# Fitting an antibody to a hydrogenase chaperone

How can one binding surface satisfy both greasy and charged neighbours? This site, on a HypC/HybG/HupF family hydrogenase formation chaperone from an unclassified Cellulomonas, mixes aromatic and aliphatic side chains with arginines and aspartates. An antibody Fv must cover the former without stranding the latter away from water or a partner.

Target: MCLGEVGRVVELRRGGWARVHTADRTVAVSLVTLDAPVEVGDWVVMHAGFALDRLSVAEAQDALALRAGLSPAATAAPRTPLEGSA

Starting design: VH: QVQLKQSGPGLVQPSQSLSITCTVSGFSLADQPIHWVRQSPGKGLEWLGVIFFRGKTLYNTPFTSRLSINKDNSKSQVFFKMNSLQSNDTAIYYCARVKGDDPHALAYWGQGTLVTVSA VL: DILLTQSPVILSVSPGERVSFSCRASQSVDDRLHWYQQRTNGSPRLLIKYATTLADGIPSRFSGSGSGTDFTLSINSVESEDIADYYCQQGEDMPLTFGAGTKLELK

Numbering runs sequentially along each chain and follows no antibody scheme. All structures and binding effects here are computed, presumably reasonable guesses rather than measurements.

## 1. Heavy-chain 31 and light-chain 94

How is binding affected by D to F at heavy-chain position 31 and M to Y at light-chain position 94?

Prediction: Negatively. Heavy-chain D31, in CDR-H1, hydrogen-bonds through its backbone to target H47, while light-chain M94 only grazes target V32. The variant cannot be placed reliably, so whether either new ring causes crowding is unknown. The starting design stays.

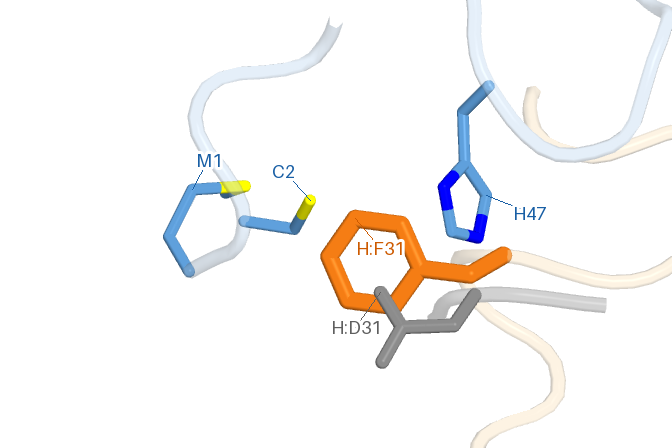
Heavy-chain D to F at position 31 near target M1, C2 and H47, with the old side chain gray, the new one orange and the target blue. In every panel, a dashed line is a polar contact in that particular model; only those that persist from model to model count as bonds in the text.

## 2. Heavy-chain 103 and 104

Would the variant with P to W at heavy-chain position 103 and H to T at 104 bind less well than the best design so far?

Prediction: Yes, far less well. In CDR-H3, P103 lies against target W17, S30, G49 and F50, and H104 against target W17 and F50. No dependable binding arrangement emerges. Replacing a compact, rigid proline and removing a ring may both spoil the fit.

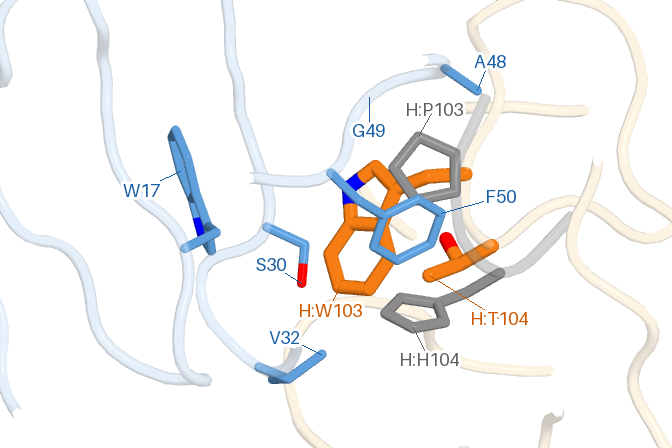
Heavy-chain P to W at position 103 and H to T at 104, with target W17, S30, V32, A48, G49 and F50.

## 3. Heavy-chain 53 and 58

In your opinion, do F to L at heavy-chain position 53 and L to Y at 58 push affinity up or down?

Prediction: Sharply down. F53, in CDR-H2, nestles among target T33, H47, F50 and L52, whereas heavy-chain L58 brushes target V32. The variant's placement is uncertain. Leucine may fail to replace the broad aromatic face, though the tyrosine could also be responsible.

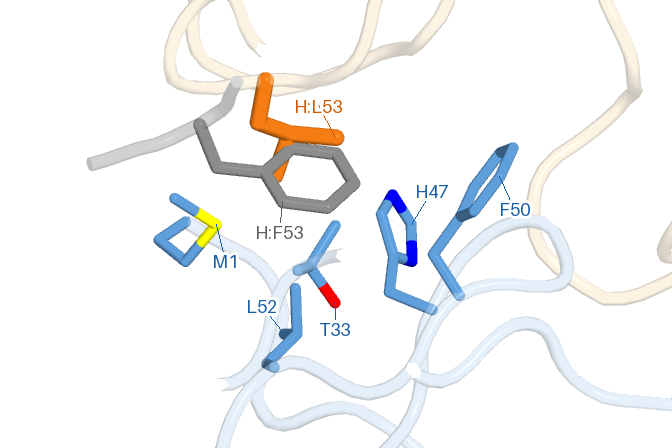
Heavy-chain F to L at position 53, with target M1, T33, H47, F50 and L52.

## 4. Heavy-chain 31 and 104

Do D to F at heavy-chain position 31 and H to Q at 104 compromise recognition of the target?

Prediction: Yes, recognition is compromised, and the complex is poorly defined. Glutamine keeps some of histidine's polarity but offers no ring to target W17 and F50. The phenylalanine also appears in variant 1, which makes it suspect without isolating its effect.

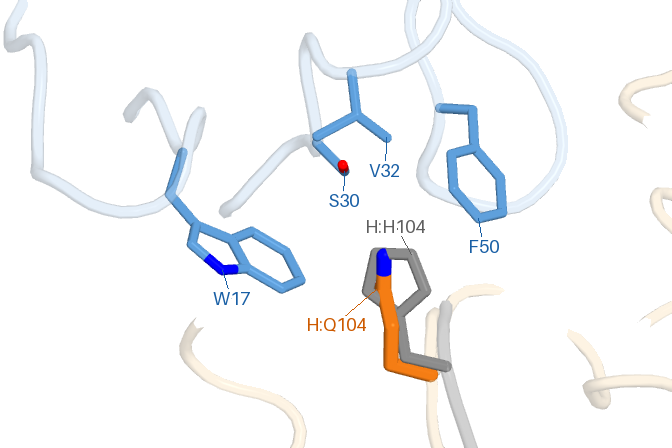
Heavy-chain H to Q at position 104, with target W17, S30, V32 and F50.

## 5. Heavy-chain 52 and light-chain 93

Would you expect F to H at heavy-chain position 52 and D to Q at light-chain position 93 to loosen the binder's hold?

Prediction: Yes, it loosens greatly. Heavy-chain F52 covers target V32, T33 and F50, and light-chain D93 forms a salt bridge with target R14. Histidine is more polar and glutamine is uncharged, so both interactions may suffer, but there is no trustworthy structure to check.

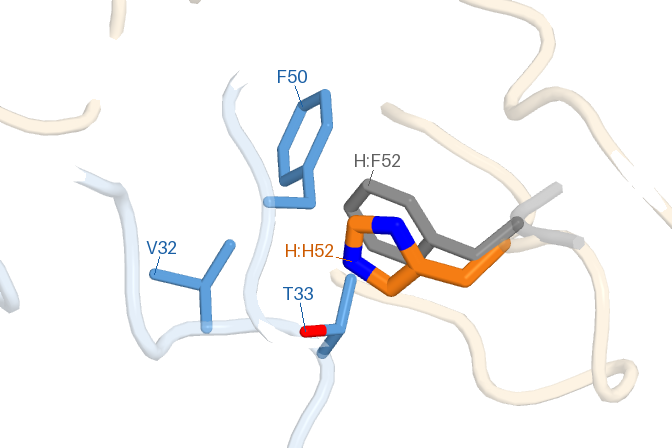
Heavy-chain F to H at position 52, with target V32, T33 and F50.

## 6. Heavy-chain 31 and light-chain 93

What happens to binding with D to N at heavy-chain position 31 and D to Y at light-chain position 93?

Prediction: It weakens. Asparagine could in principle keep the backbone bond to target H47, while tyrosine cannot keep the salt bridge to target R14. With the variant's position unresolved, the cause stays open. The starting design remains the best so far.

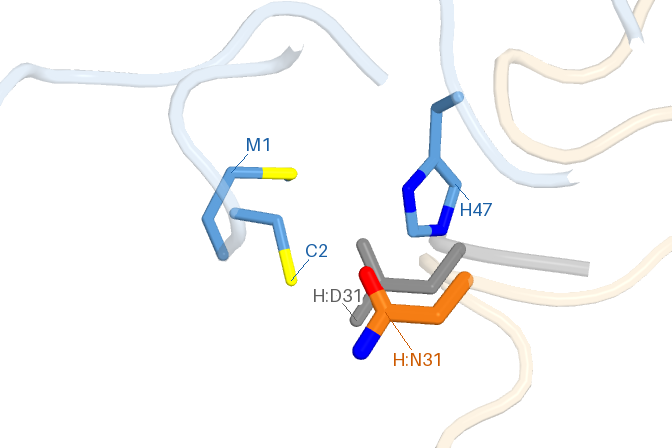
Heavy-chain D to N at position 31, with target M1, C2 and H47.

## 7. Heavy-chain 101 and light-chain 92

Would D to N at heavy-chain position 101 with E to L at light-chain position 92 bind less well than the best design so far?

Prediction: No, it would bind better. Heavy-chain N101 touches target A48 as the aspartate does. Light-chain L92 gives up glutamate's packing and salt bridge with target R14 but retains the backbone hydrogen bond to target W17. Light-chain D30 now pairs with target R14, while heavy-chain H104 loses touch with target W17.

Shedding charge beside nonpolar surface may lower the cost of displacing water, especially when another acid can serve the arginine. Both substitutions carry forward.

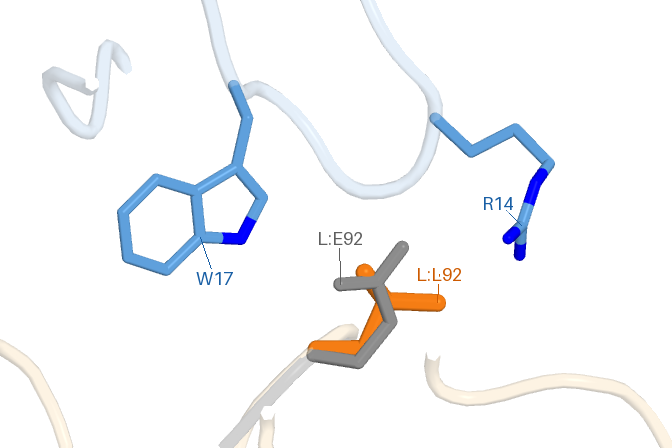
Light-chain E to L at position 92, with target R14 and W17.

## 8. Heavy-chain 33 and 102

Do you think P to F at heavy-chain position 33 and D to N at 102 raise or lower affinity?

Prediction: They lower it steeply. Heavy-chain P33 rests on target F50, and heavy-chain D102 hardly reaches target A48. The variant finds no convincing orientation. Phenylalanine may be too large for the proline's place, although the two substitutions cannot be separated.

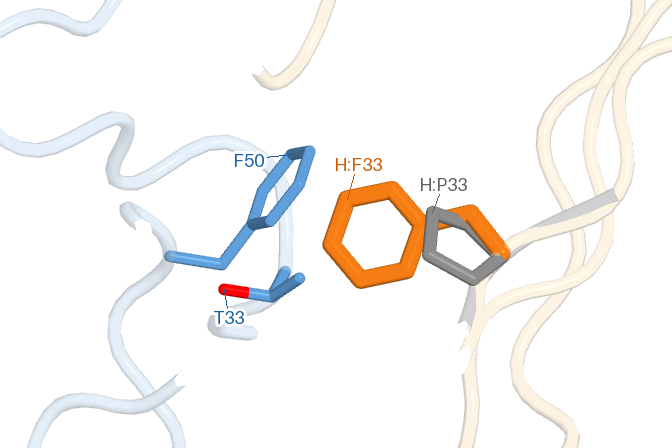
Heavy-chain P to F at position 33, laid onto the earlier design's pose, with target T33 and F50.

## 9. Light-chain 28 and 93

Is recognition compromised by S to L at light-chain position 28 and D to Y at 93?

Prediction: No, it is essentially unaffected. L28 trades serine's backbone hydrogen bond to target R14 for packing against it. D93, by now without its salt bridge, touches target G15; Y93 keeps that contact and reaches target R14, as does light-chain L92. The extra packing may simply offset the lost bond. Variant 7 stays.

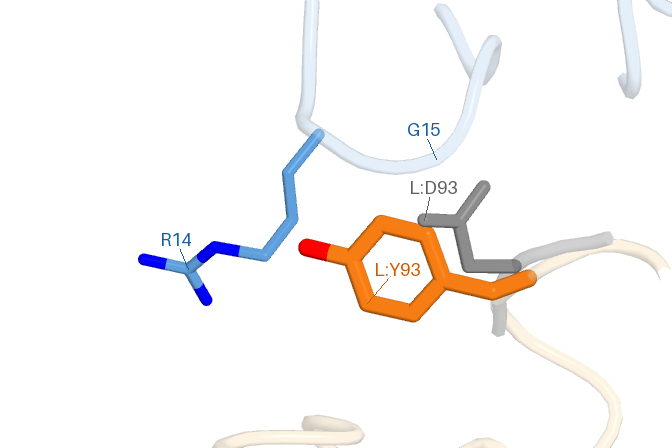
Light-chain D to Y at position 93, with target R14 and G15.

## 10. Heavy-chain 100 and 101

Should G to D at heavy-chain position 100 and N to I at 101 loosen the hold on the target?

Prediction: Yes, severely. Position 100 still skims target A48 and position 101 still packs against it, so the contacts do not explain the loss. Losing glycine's flexibility, adding charge or introducing a branched side chain could each disfavor this CDR-H3 conformation.

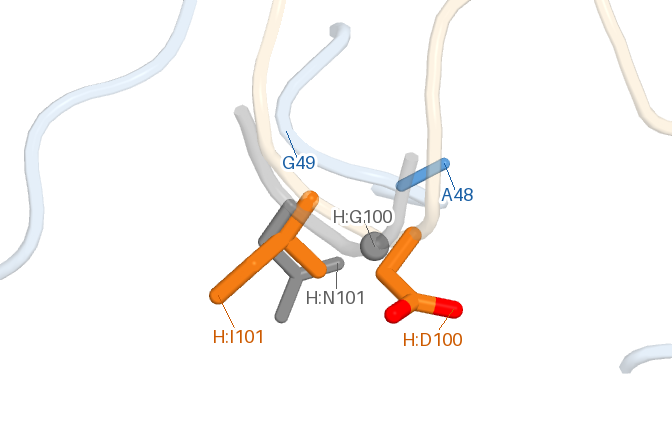
Heavy-chain G to D at position 100 and N to I at 101, with target A48 and G49.

## 11. Heavy-chain 104 and light-chain 32

How does binding respond to H to F at heavy-chain position 104 and R to K at light-chain position 32?

Prediction: Positively. Heavy-chain F104 extends histidine's contact with target F50 to target W17 and S30, while heavy-chain P103 releases that serine. Light-chain K32 lies against target W17 just as arginine does. A nonpolar ring plausibly suits these aromatic neighbours, though lysine may contribute. Both substitutions carry forward.

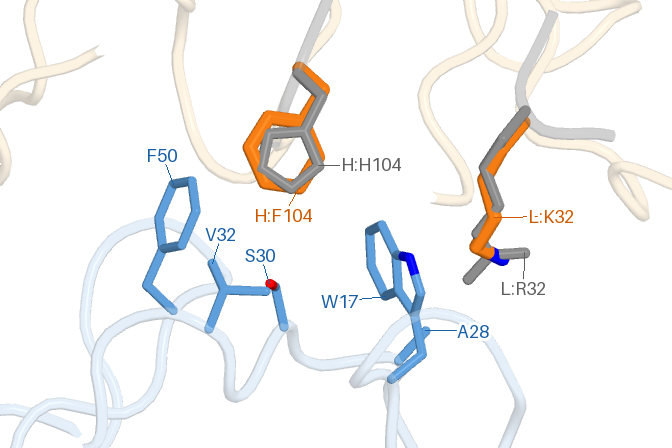
Heavy-chain H to F at position 104 and light-chain R to K at 32, with target W17, A28, S30, V32 and F50.

## 12. Heavy-chain 53 and 54

Would F to I at heavy-chain position 53 with R to K at 54 bind less well than the best design so far?

Prediction: Yes, less well. I53 keeps phenylalanine's contact with target L52 but loses target T33, H47 and F50. R54 hydrogen-bonds to the backbone of target L52 and pairs with target D53; K54 scarcely reaches either. Matching hydrophobicity and charge seems insufficient without the flat ring and arginine's forked tip.

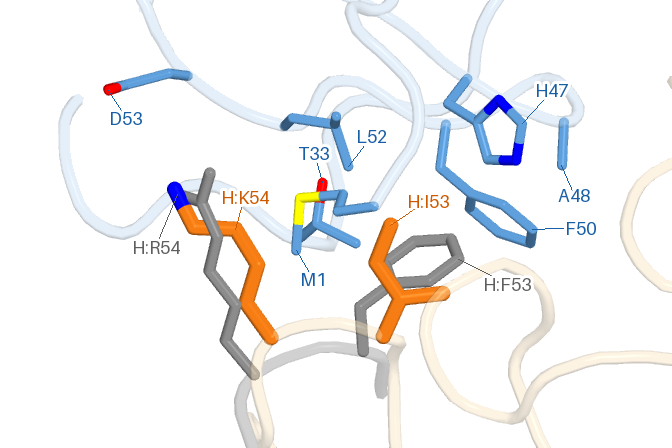
Heavy-chain F to I at position 53 and R to K at 54, with target M1, T33, H47, A48, F50, L52 and D53.

## 13. Heavy-chain 103 and light-chain 92

Which way would you say P to V at heavy-chain position 103 and L to K at light-chain position 92 move affinity?

Prediction: Far down, with no reliable model of the complex. Valine lacks the rigidity of the proline lying against target W17, G49 and F50. Lysine, at the position bonded to target W17, brings positive charge near target R14. Either could be costly.

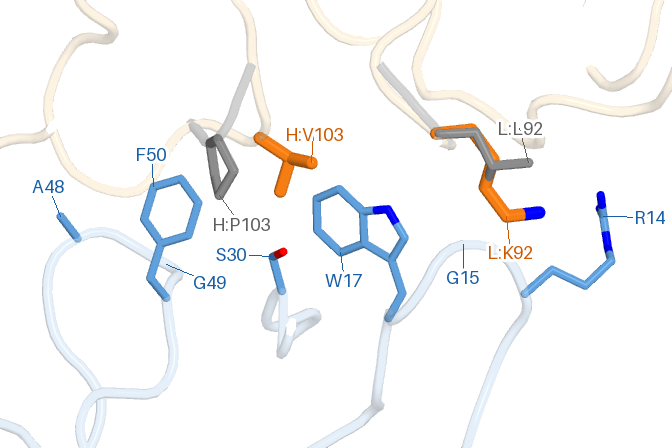
Heavy-chain P to V at position 103 and light-chain L to K at 92, laid onto the earlier design's pose, with target R14, G15, W17, S30, A48, G49 and F50.

## 14. Heavy-chain 31 and 52

Do D to L at heavy-chain position 31 and F to W at 52 impair recognition?

Prediction: Yes, badly. L31 preserves the backbone bond to target H47, and W52 still covers target V32, T33 and F50. However, heavy-chain F53 and K56 lose target T33, and K56 loses its hydrogen bond to the backbone of target V32. The larger ring may displace its neighbours, though leucine could share the blame.

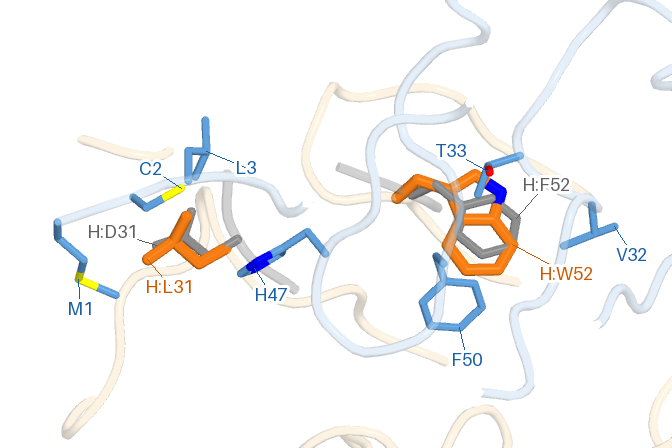
Heavy-chain D to L at position 31 and F to W at 52, with target M1, C2, L3, V32, T33, H47 and F50.

## 15. Heavy-chain 101 and light-chain 92

Would you expect N to D at heavy-chain position 101 and L to D at light-chain position 92 to slacken the binder's grip?

Prediction: Yes, it slackens. Heavy-chain D101 still touches target A48. Light-chain D92 keeps the backbone bond to target W17 and even adds a salt bridge to target R14. Read with variant 7, this suggests that the salt bridge does not repay the cost of charging both positions. Variant 11 stays.

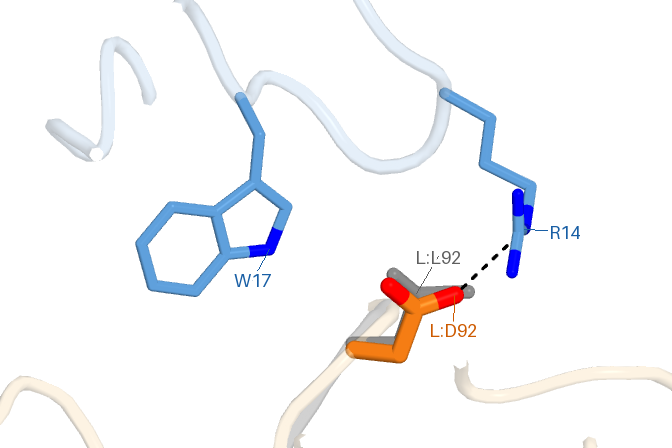
Light-chain L to D at position 92, with target R14 and W17.

## 16. Heavy-chain 98 and 102

How is binding affected by V to M at heavy-chain position 98 and D to T at 102?

Prediction: Positively. V98 has no consistent target contact, whereas the longer M98 reaches target A48 and F50. T102 gives up aspartate's glancing contact with target A48, and heavy-chain F53 leaves target T33. Added nonpolar coverage, reduced charge or both may explain the gain. Both substitutions carry forward.

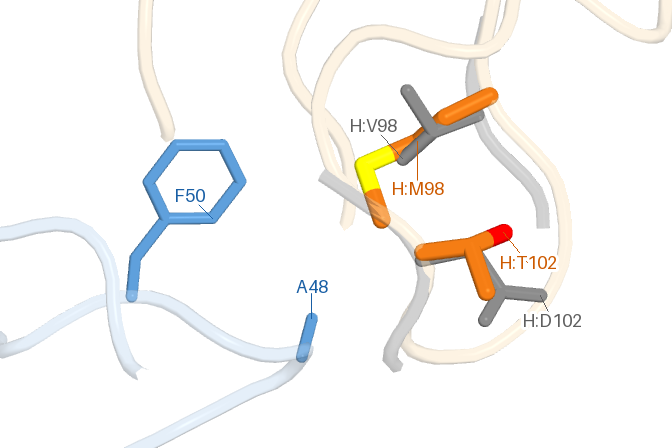
Heavy-chain V to M at position 98 and D to T at 102, with target A48 and F50.

## What the target wants

Variant 16 is the best overall, with a confidently modelled interface and predicted binding far better than at the start. It carries heavy-chain M98, N101, T102 and F104, and light-chain K32 and L92.

Final design: VH: QVQLKQSGPGLVQPSQSLSITCTVSGFSLADQPIHWVRQSPGKGLEWLGVIFFRGKTLYNTPFTSRLSINKDNSKSQVFFKMNSLQSNDTAIYYCARMKGNTPFALAYWGQGTLVTVSA VL: DILLTQSPVILSVSPGERVSFSCRASQSVDDKLHWYQQRTNGSPRLLIKYATTLADGIPSRFSGSGSGTDFTLSINSVESEDIADYYCQQGLDMPLTFGAGTKLELK

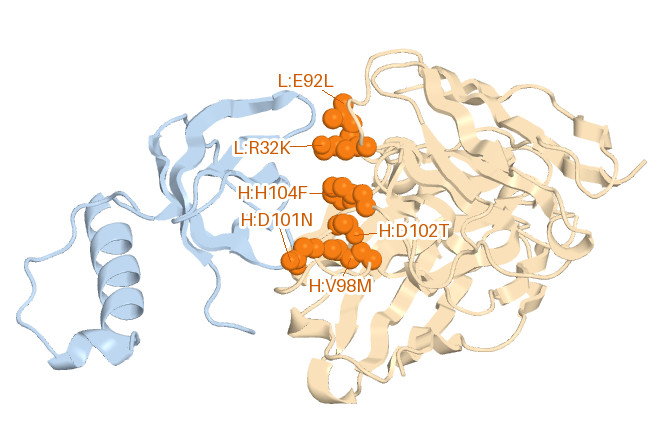
The final complex, with the target pale blue, the binder pale orange and side chains that differ from the start as orange spheres.

The predictions favor close nonpolar coverage of target F50, W17 and their neighbours: phenylalanines at heavy-chain 52, 53 and 104, prolines at 33 and 103, and methionine at 98. Around this core, the favored design pairs heavy-chain R54 with target D53, heavy-chain K56 with target D35, and light-chain D30 with target R14. Backbone hydrogen bonds join heavy-chain D31 to target H47 and light-chain L92 to target W17.

The predictions also favor uncharged side chains at heavy-chain 101 and 102 and light-chain 92, though not every such choice fares well, and they tolerate joint change at light-chain 28 and 93. They argue against replacing heavy-chain D31, G100 or the prolines, resizing the CDR-H2 rings, or adding an acid merely to gain a salt bridge. Because every variant changes two residues, each preference for a single position remains an inference.